The target was a DUF4194 domain-containing protein from Ruminobacter.

Target sequence: MSIRETTEMLLSGKFICSVTAPEAFNDLNNPETHETIGALLRPLNRKISRTRGGNAYYAAWINLEANSDRDAVTREFDAVRNQLRPVITFVLELMDCDLRDHPLNVGDIVSEAEIVTILENNTFLNERNTALLRLLNSKHTNSPVPVQVRTVFDSMKKFGIIAETIEGSRRFQFTGKLEYIYEVLEFINSREQILEKNAEEQNTAVQGDVFNG

Starting minibinder sequence: EIPASDLAKILKRARRRRGRRSDRERLRELVELAREVRREADRTNSRDTWKLLLALLLELVDLLDPDEMERLASGFEEFHNNPSEEAPERPGR

Predicted structure:
Amino acid sequence: MSIRETTEMLLSGKFICSVTAPEAFNDLNNPETHETIGALLRPLNRKISRTRGGNAYYAAWINLEANSDRDAVTREFDAVRNQLRPVITFVLELMDCDLRDHPLNVGDIVSEAEIVTILENNTFLNERNTALLRLLNSKHTNSPVPVQVRTVFDSMKKFGIIAETIEGSRRFQFTGKLEYIYEVLEFINSREQILEKNAEEQNTAVQGDVFNG
Amino acid sequence: EIPASDLAKILKRARRRRGRRSDRERLRELVELAREVRREADRTNSRDTWKLLLALLLELVDLLDPDEMERLASGFEEFHNNPSEEAPERPGR
Repeated sequence: MSIRETTEMLLSGKFICSVTAPEAFNDLNNPETHETIGALLRPLNRKISRTRGGNAYYAAWINLEANSDRDAVTREFDAVRNQLRPVITFVLELMDCDLRDHPLNVGDIVSEAEIVTILENNTFLNERNTALLRLLNSKHTNSPVPVQVRTVFDSMKKFGIIAETIEGSRRFQFTGKLEYIYEVLEFINSREQILEKNAEEQNTAVQGDVFNG
Repeated sequence: EIPASDLAKILKRARRRRGRRSDRERLRELVELAREVRREADRTNSRDTWKLLLALLLELVDLLDPDEMERLASGFEEFHNNPSEEAPERPGR
């Protein structure tokens, strides 16, 4: 994949990882190619950013002085936030269907056909999958299980969190975007500003400068 | 040692009470619980503990009011633009 194509992928808002774009990911890992792509992004007020776990690259903003750039970051946040519930619900459903001992991670493989079989034999899990379709605003909530599962997997593919290993196989790998989603959740959970705001609002009027005067 | 059934009941109770009496008090409780469950998940790496953590984080996100979402959006730009700051994963912080 060319430097131009990698730069265009970043500008389109895609997450570049070894699952979705192995050649682009390798280019971004190469210091010289990384700098070349970074230089192409800088006039556009963009820069290369990488998940803390290292499994995905994406384009961020150098500064947010322009209103249009602040609006773009807000739209990006809203898009990610809206994906959190359906994505994590999907992950939780798969963990209930699979006996592995840890959460799903980048590179893990899941088979649509195996999930269909499990849901056809477990009405409780099937009902949870139908609820996920409602979160996705799907018309298929009354469709047969294979159609429901295919619809969920297609939505997750559209979100970019899974990618088919071979086109048409309906076997999927989790992408580096899953790692980004986990890191956003960690960011939200670690934000002391949520707790500080609550304490400040409850105490500010009582401890204000009036008491010192 | 918290049985998994007890943790599931805690999650169900939190979900049923969403947005009720004191959303800020409930948010504080969920943040504290999620942090404790995260420490347990790090210690055990068990599937059930990680599942509980993810479910609690979803309930936490659902309780954020517009002001909290605005502050997260502001902090999100720093996170999104500078995800690799010095991590507190080592002793001595």

All structures and outcomes described here were predicted by computation, and none was measured.

The first design placed leucine at binder Arg28, methionine at Trp50 and aspartate at Pro88. Only Trp50, in helix 3, had a steady partner, target Pro103. The variant showed no predicted gain or loss, and the starting sequence remained the template for further mutation. Met50 kept Pro103 and reached target Tyr182, suggesting that a flexible hydrophobic side chain could serve here. Leu28 and Asp88 made no steady contact.

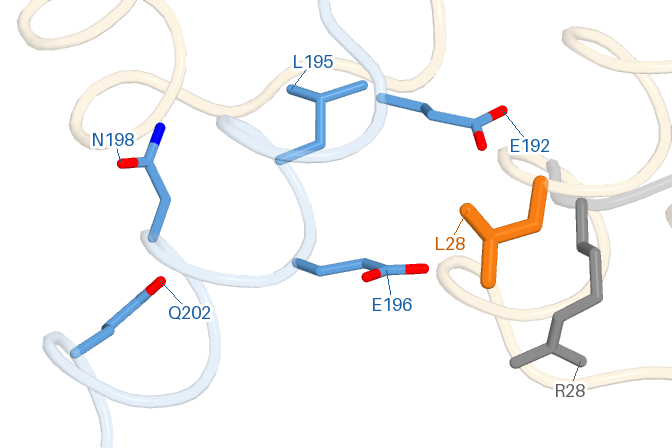
Leucine (orange) in place of binder Arg28 (gray), with target residues (blue) including Glu192, Leu195 and Glu196. Dashes in these pictures mark polar contacts in a single prediction; the text goes by what most predictions agree on, which may be fewer bonds.

The second design had lysine in place of binder Arg35, which lacked a steady contact, and glutamine in place of His80. This helix 4 histidine lay against target Tyr58, Ala60, Trp61 and Tyr180 and hydrogen-bonded to Ser49, Tyr58 and Tyr180. With these mutations, the modelled complex seemed just as tightly bound, and the template stayed. Gln80 retained only Tyr58, while Lys35 grazed target Asn189 and Gln193. The contacts did not explain why the loss cost so little.

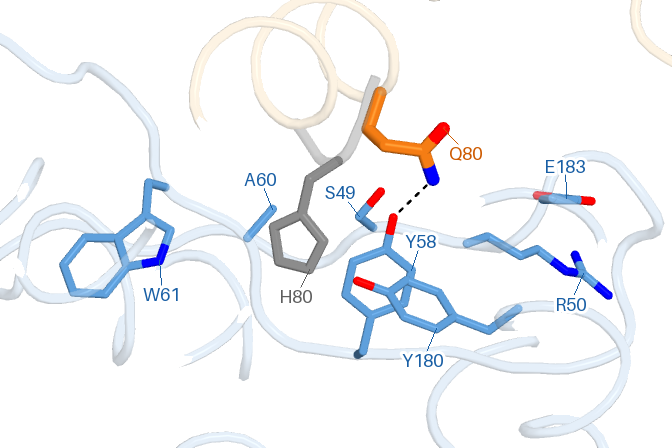
Glutamine in place of binder His80, with target Ser49, Tyr58, Trp61 and Tyr180.

Next came lysine in place of the unengaged binder Arg28 and isoleucine in place of Phe76, which sat in helix 4 against target Phe77, Tyr180 and Phe187. Versus the template, this variant was predicted to be the weaker binder and was set aside. Lys28 formed a salt bridge with target Glu196, but Ile76 met only Val184 and Phe187. A shorter, branched side chain may have filled this aromatic patch poorly.

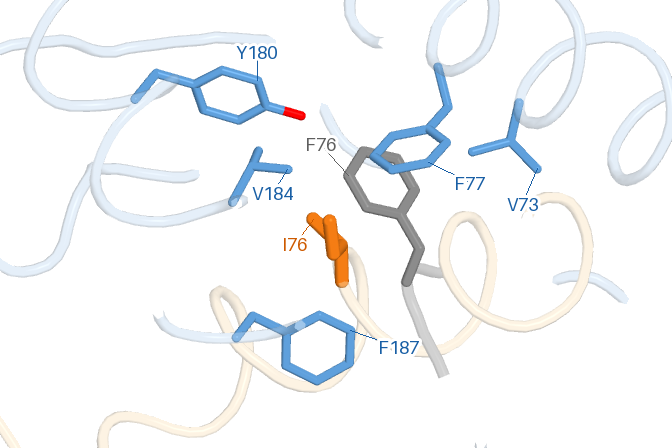
Isoleucine in place of binder Phe76, with target Phe77, Tyr180, Val184 and Phe187.

The fourth design put tryptophan in place of Arg47 and tyrosine in place of Val61, both in binder helix 3. Arg47 had hydrogen-bonded to the target backbone at Met95, Asp98 and Asp101, and Val61 had touched target Leu84 and Ile188. The variant was dropped, with weaker predicted binding. Trp47 spread along the target loop from Arg100 to Pro103 but kept only the hydrogen bond to Met95, and Tyr61 additionally reached target Arg81. The added bulk perhaps failed to repay the lost hydrogen bonds.

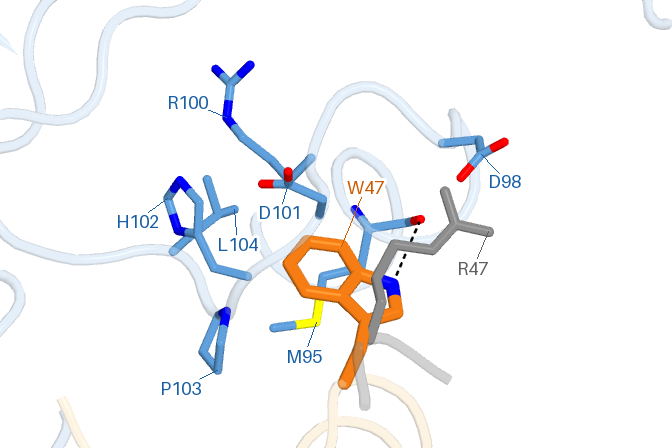
Tryptophan in place of binder Arg47, with target Met95, Asp98 and Arg100 to Pro103.

Methionine was then tried in place of binder Val61, the neighbor of target Leu84 and Ile188, with tryptophan in place of Arg71, which had no steady partner. With this pair, the computed complex seemed about as tightly bound, so the template was unchanged. Met61 lost Ile188, whereas Trp71 settled against target Ile194 and Leu195. These hydrophobic changes may have offset each other.

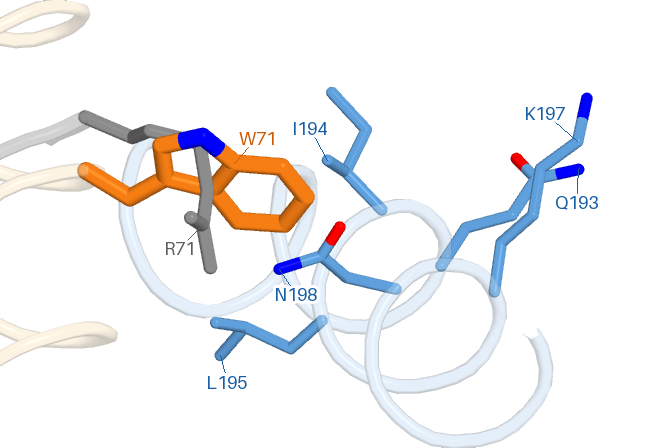
Tryptophan in place of binder Arg71, with target Ile194, Leu195 and Lys197.

The sixth design carried tyrosine in place of Met69 and isoleucine in place of Gly75, in binder helix 4. Met69 had rested on target Phe77 and Arg81, and Gly75 had skimmed Phe187 and Arg191. Against the template, it was the weaker binder in prediction and was not kept. Tyr69 added target Asp78 and Ile75 pressed against Phe187 and Arg191, but binder Leu72 lost Phe187. The larger side chains possibly crowded the helix.

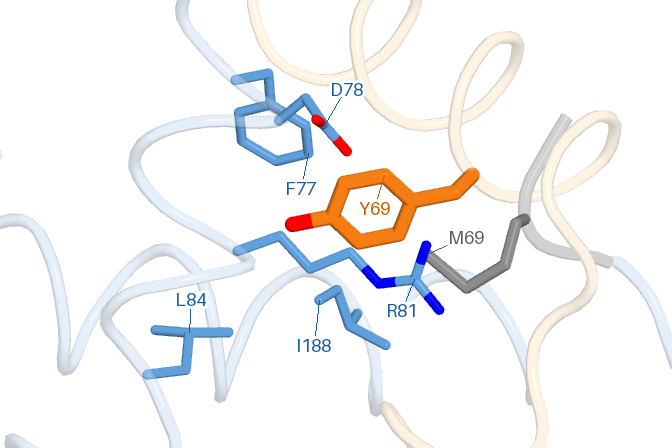
Tyrosine in place of binder Met69, with target Phe77, Asp78 and Arg81.

The seventh design combined phenylalanine in place of binder Leu54, arginine in place of Val61 and tyrosine in place of the unengaged Arg71. Leu54, in helix 3, had nestled against target Ile88, Leu92 and Tyr182, and Val61 against Leu84 and Ile188. The variant was discarded, its predicted binding far worse. It could not be placed reliably on the target, so its contacts were unknown. A bulky ring or a charge on this hydrophobic face was a plausible cause.

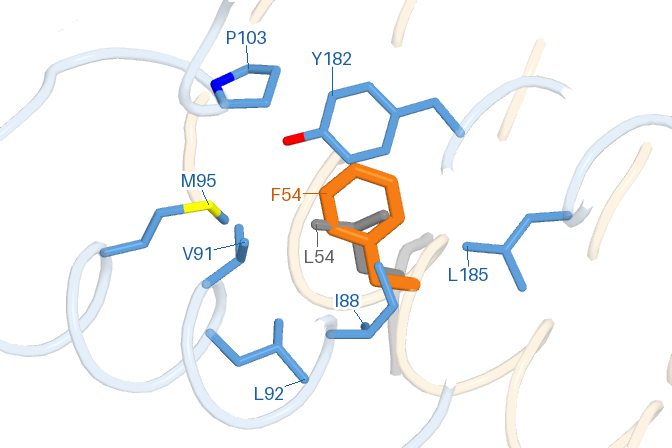
Phenylalanine in place of binder Leu54, with target Ile88, Leu92, Tyr182 and Leu185.

The eighth design had glycine in place of binder Ala73, leucine in place of Phe76 and glutamate in place of Ala87. Ala73 and Phe76 had shared target Phe77, Phe76 also touched Tyr180 and Phe187, and Ala87 brushed Arg52. With these mutations, the modelled complex seemed more loosely bound, and the template stood. Glu87 formed a salt bridge with Arg52, but Gly73 nearly lost Phe77 and Leu76 exchanged Tyr180 for Val184. Thinner aromatic packing, or glycine loosening the helix, may have outweighed the new bridge.

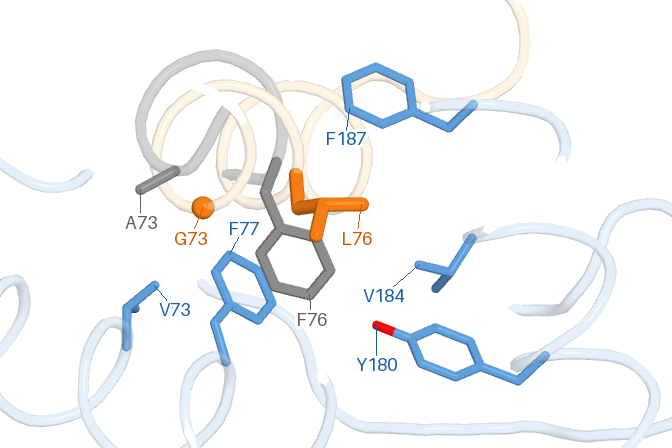
Leucine in place of binder Phe76 and glycine in place of Ala73, with target Phe77, Tyr180 and Phe187.

Asparagine in place of binder Phe76 was next paired with alanine in place of His80. The original rings had together covered target Tyr58, Trp61, Phe77, Tyr180 and Phe187. Versus the template, this was predicted to be a far weaker binder, and it was rejected. The binder shifted, with Asn76 only grazing Phe187 and Ala80 holding nothing steadily. Removing both rings probably deprived helix 4 of much of its grip.

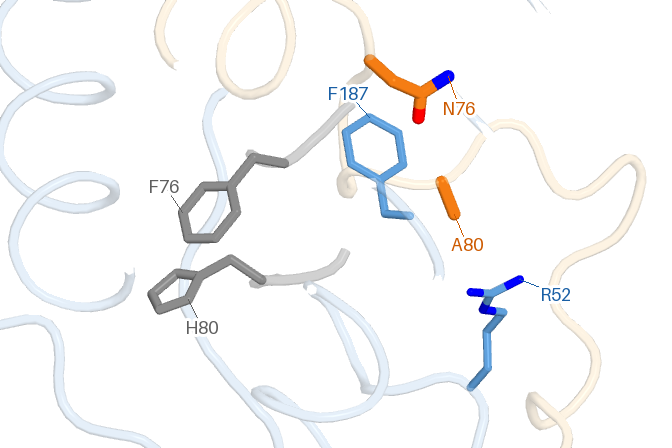
Asparagine in place of binder Phe76 and alanine in place of His80, with the old binder overlaid on the new pose and target Arg52 and Phe187 drawn.

The tenth design put lysine in place of binder Arg47, which bonded to the target backbone at Met95, Asp98 and Asp101, and tryptophan in place of Ser84, a loop residue faintly touching target Arg50 and Arg52. The variant was a keeper, predicted to bind better, and became the template. Lys47 hydrogen-bonded to the backbone of Met95, Asp98 and Arg100, and Trp84 lay against Arg52. An amine suits backbone carbonyls and an indole can stack on arginine, so either mutation could have helped.

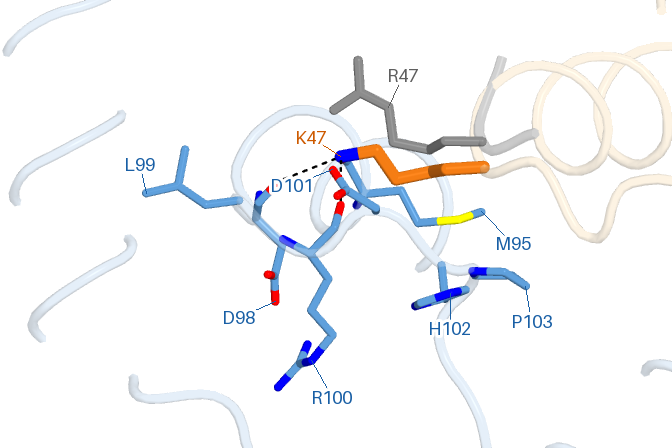
Lysine in place of binder Arg47, with target Met95, Asp98, Arg100 and His102.

This template received asparagine in place of Glu68, leucine in place of Phe76 and aspartate in place of Glu77. Glu68 had touched target Leu195; Phe76 had touched Val73, Glu76, Phe77 and Phe187; and Glu77 had touched Leu64 and Val73. With these mutations, the predicted complex seemed more loosely bound, and they were not retained. The binder moved, Asn68 and Asp77 lost their partners, and Leu76 kept only Phe77 and Phe187. The smaller side chains apparently lacked reach.

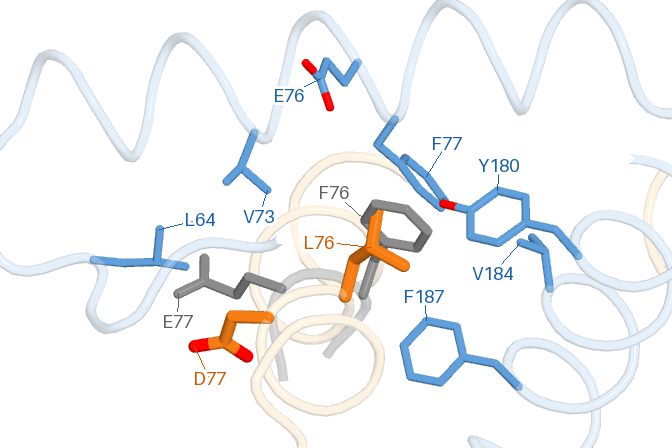
Leucine in place of binder Phe76 and aspartate in place of Glu77, with target Leu64, Val73, Phe77 and Phe187.

The twelfth design had methionine in place of binder Val31, phenylalanine in place of Trp50 and asparagine in place of Ala73. Val31, in helix 2, had scarcely reached target Asn189 and Glu192, while Trp50 touched Pro103 and Ala73 touched Phe77. Versus the template, it was predicted to be the stronger binder and took its place. In a shifted pose, Met31 met target Asn189, Ile194 and Leu195, and Phe50 added Met95 and Tyr182, although Asn73 only skimmed Thr74 and Phe77. Broader hydrophobic contact was the likely benefit, but no mutation was tested alone.

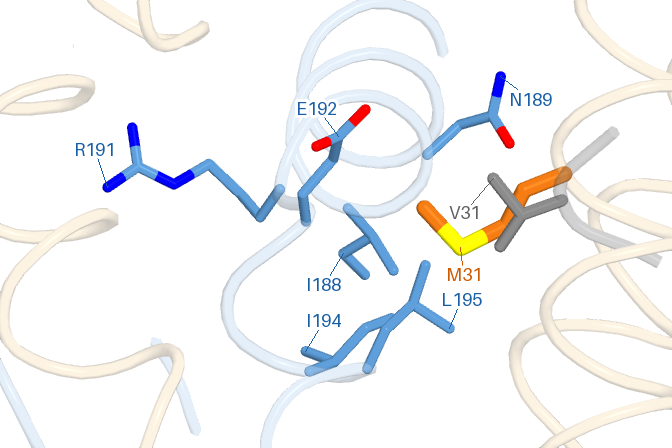
Methionine in place of binder Val31, with target Asn189, Glu192, Ile194 and Leu195.

Isoleucine in place of binder Leu54 followed, together with aspartate in place of Phe79. Leu54 had contacted target Ile88, Leu92 and Tyr182, and Phe79, in helix 4, had covered Arg52, Tyr180, Glu183, Val184 and Phe187. The variant was dropped, with far poorer predicted binding. The pose changed, Ile54 lost Tyr182, and Asp79 made no steady contact. A carboxylate probably suited this largely hydrophobic patch beside Glu183 badly, though the isoleucine may have contributed.

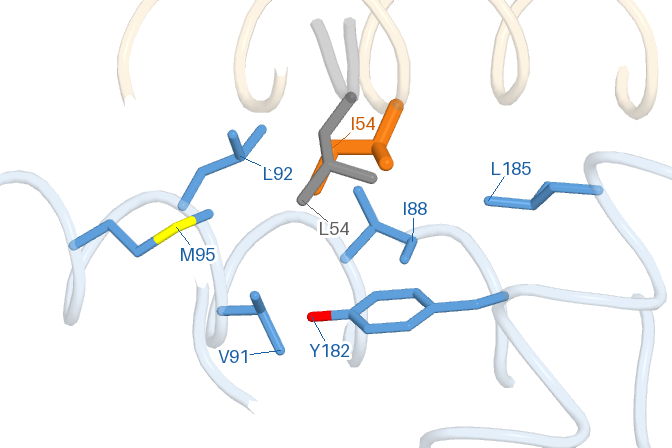
Isoleucine in place of binder Leu54, with target Ile88, Leu92 and Tyr182.

The fourteenth design placed arginine at binder Leu60, which rested on target Asn189, and lysine at the unengaged Arg93. With these mutations, the computed complex seemed more loosely bound, and the template was retained. Arg60 gained a salt bridge with target Glu192, but the binder shifted, and its Arg35 and Arg71 lost hydrogen bonds to the backbone of target Asn189 and Ile194. The rearrangement may have cost more than the bridge supplied.

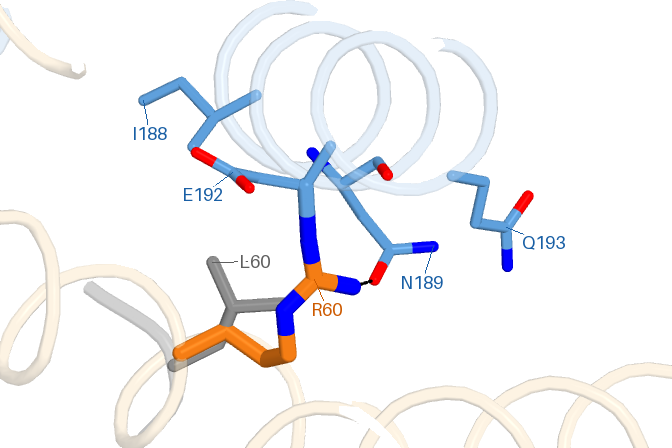
Arginine in place of binder Leu60, with target Ile188, Asn189 and Glu192.

Arginine was next introduced in place of binder Leu57, which lay in helix 3 against target Leu185 and Asn189, with glutamine in place of Glu68, which grazed Ile194. Versus the template, this was predicted to be the stronger binder, and it was carried forward. Arg57 kept both partners, added target Glu186 and hydrogen-bonded to Asn189, while Gln68 still only grazed Ile194. Elsewhere, binder Arg24 formed a salt bridge with target Glu201. Arginine plausibly suited this border, its stem covering leucine and its tip meeting polar groups.

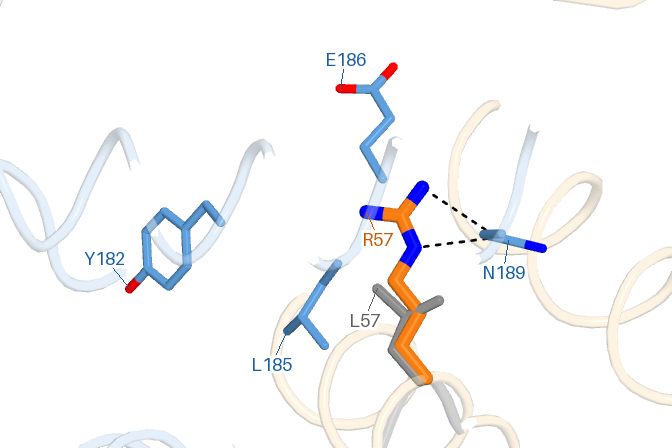
Arginine in place of binder Leu57, with target Leu185, Glu186 and Asn189.

The sixteenth design had glutamate in place of both binder Ser74 and Ala87, neither of which had a steady partner. The variant brought no predicted gain or loss and was not adopted. Glu74 just reached target Arg191 and Glu87 remained free, so both probably lay too far out to matter.

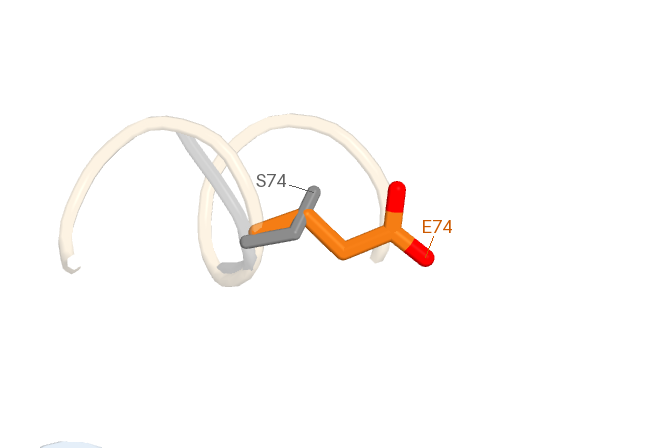
Glutamate in place of binder Ser74, with no target residue near enough to be drawn.

The best design was therefore the fifteenth, carrying Met31, Lys47, Phe50, Arg57, Gln68, Asn73 and Trp84. It was predicted to bind far better than the starting sequence, with a confidently modelled interface.

Its sequence was: EIPASDLAKILKRARRRRGRRSDRERLRELMELAREVRREADRTNSKDTFKLLLALRLELVDLLDPDQMERLNSGFEEFHNNPWEEAPERPGR

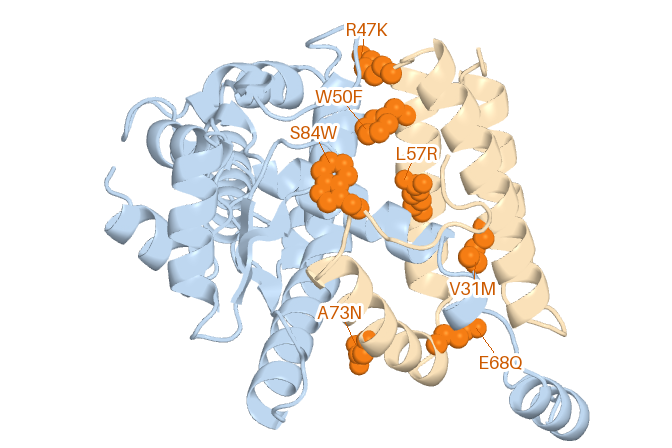
The whole final complex, with the target pale blue, the binder pale orange and side chains differing from the start as orange spheres.

Overall, the predictions favored a hydrophobic core with long polar side chains at its edges, although mutations were always tested in groups. In binder helix 4, they favored phenylalanine at 76 and 79 against target Tyr180 and Phe187, with His80 beside Tyr58 and Trp61, where glutamine was tolerated. In helix 3, they favored Phe50, Leu54, Leu58 and Val61 over the surface formed by target Ile88, Leu92, Met95, Tyr182 and Ile188.

At the edges, the preferred designs had binder Lys47 at the target loop around Asp98, Arg57 beside Asn189, Met31 against Leu195 and Trp84 on Arg52. Binder Arg38, Lys51 and Asp62 kept salt bridges to target Glu186, Asp96 and Arg85. The predictions disfavored designs that shrank Phe76, put a charge at 61 or 79, replaced Leu54, or added bulky rings at 47, 61 or 69. A new salt bridge generally did not rescue a design that had lost packing or hydrogen bonds elsewhere.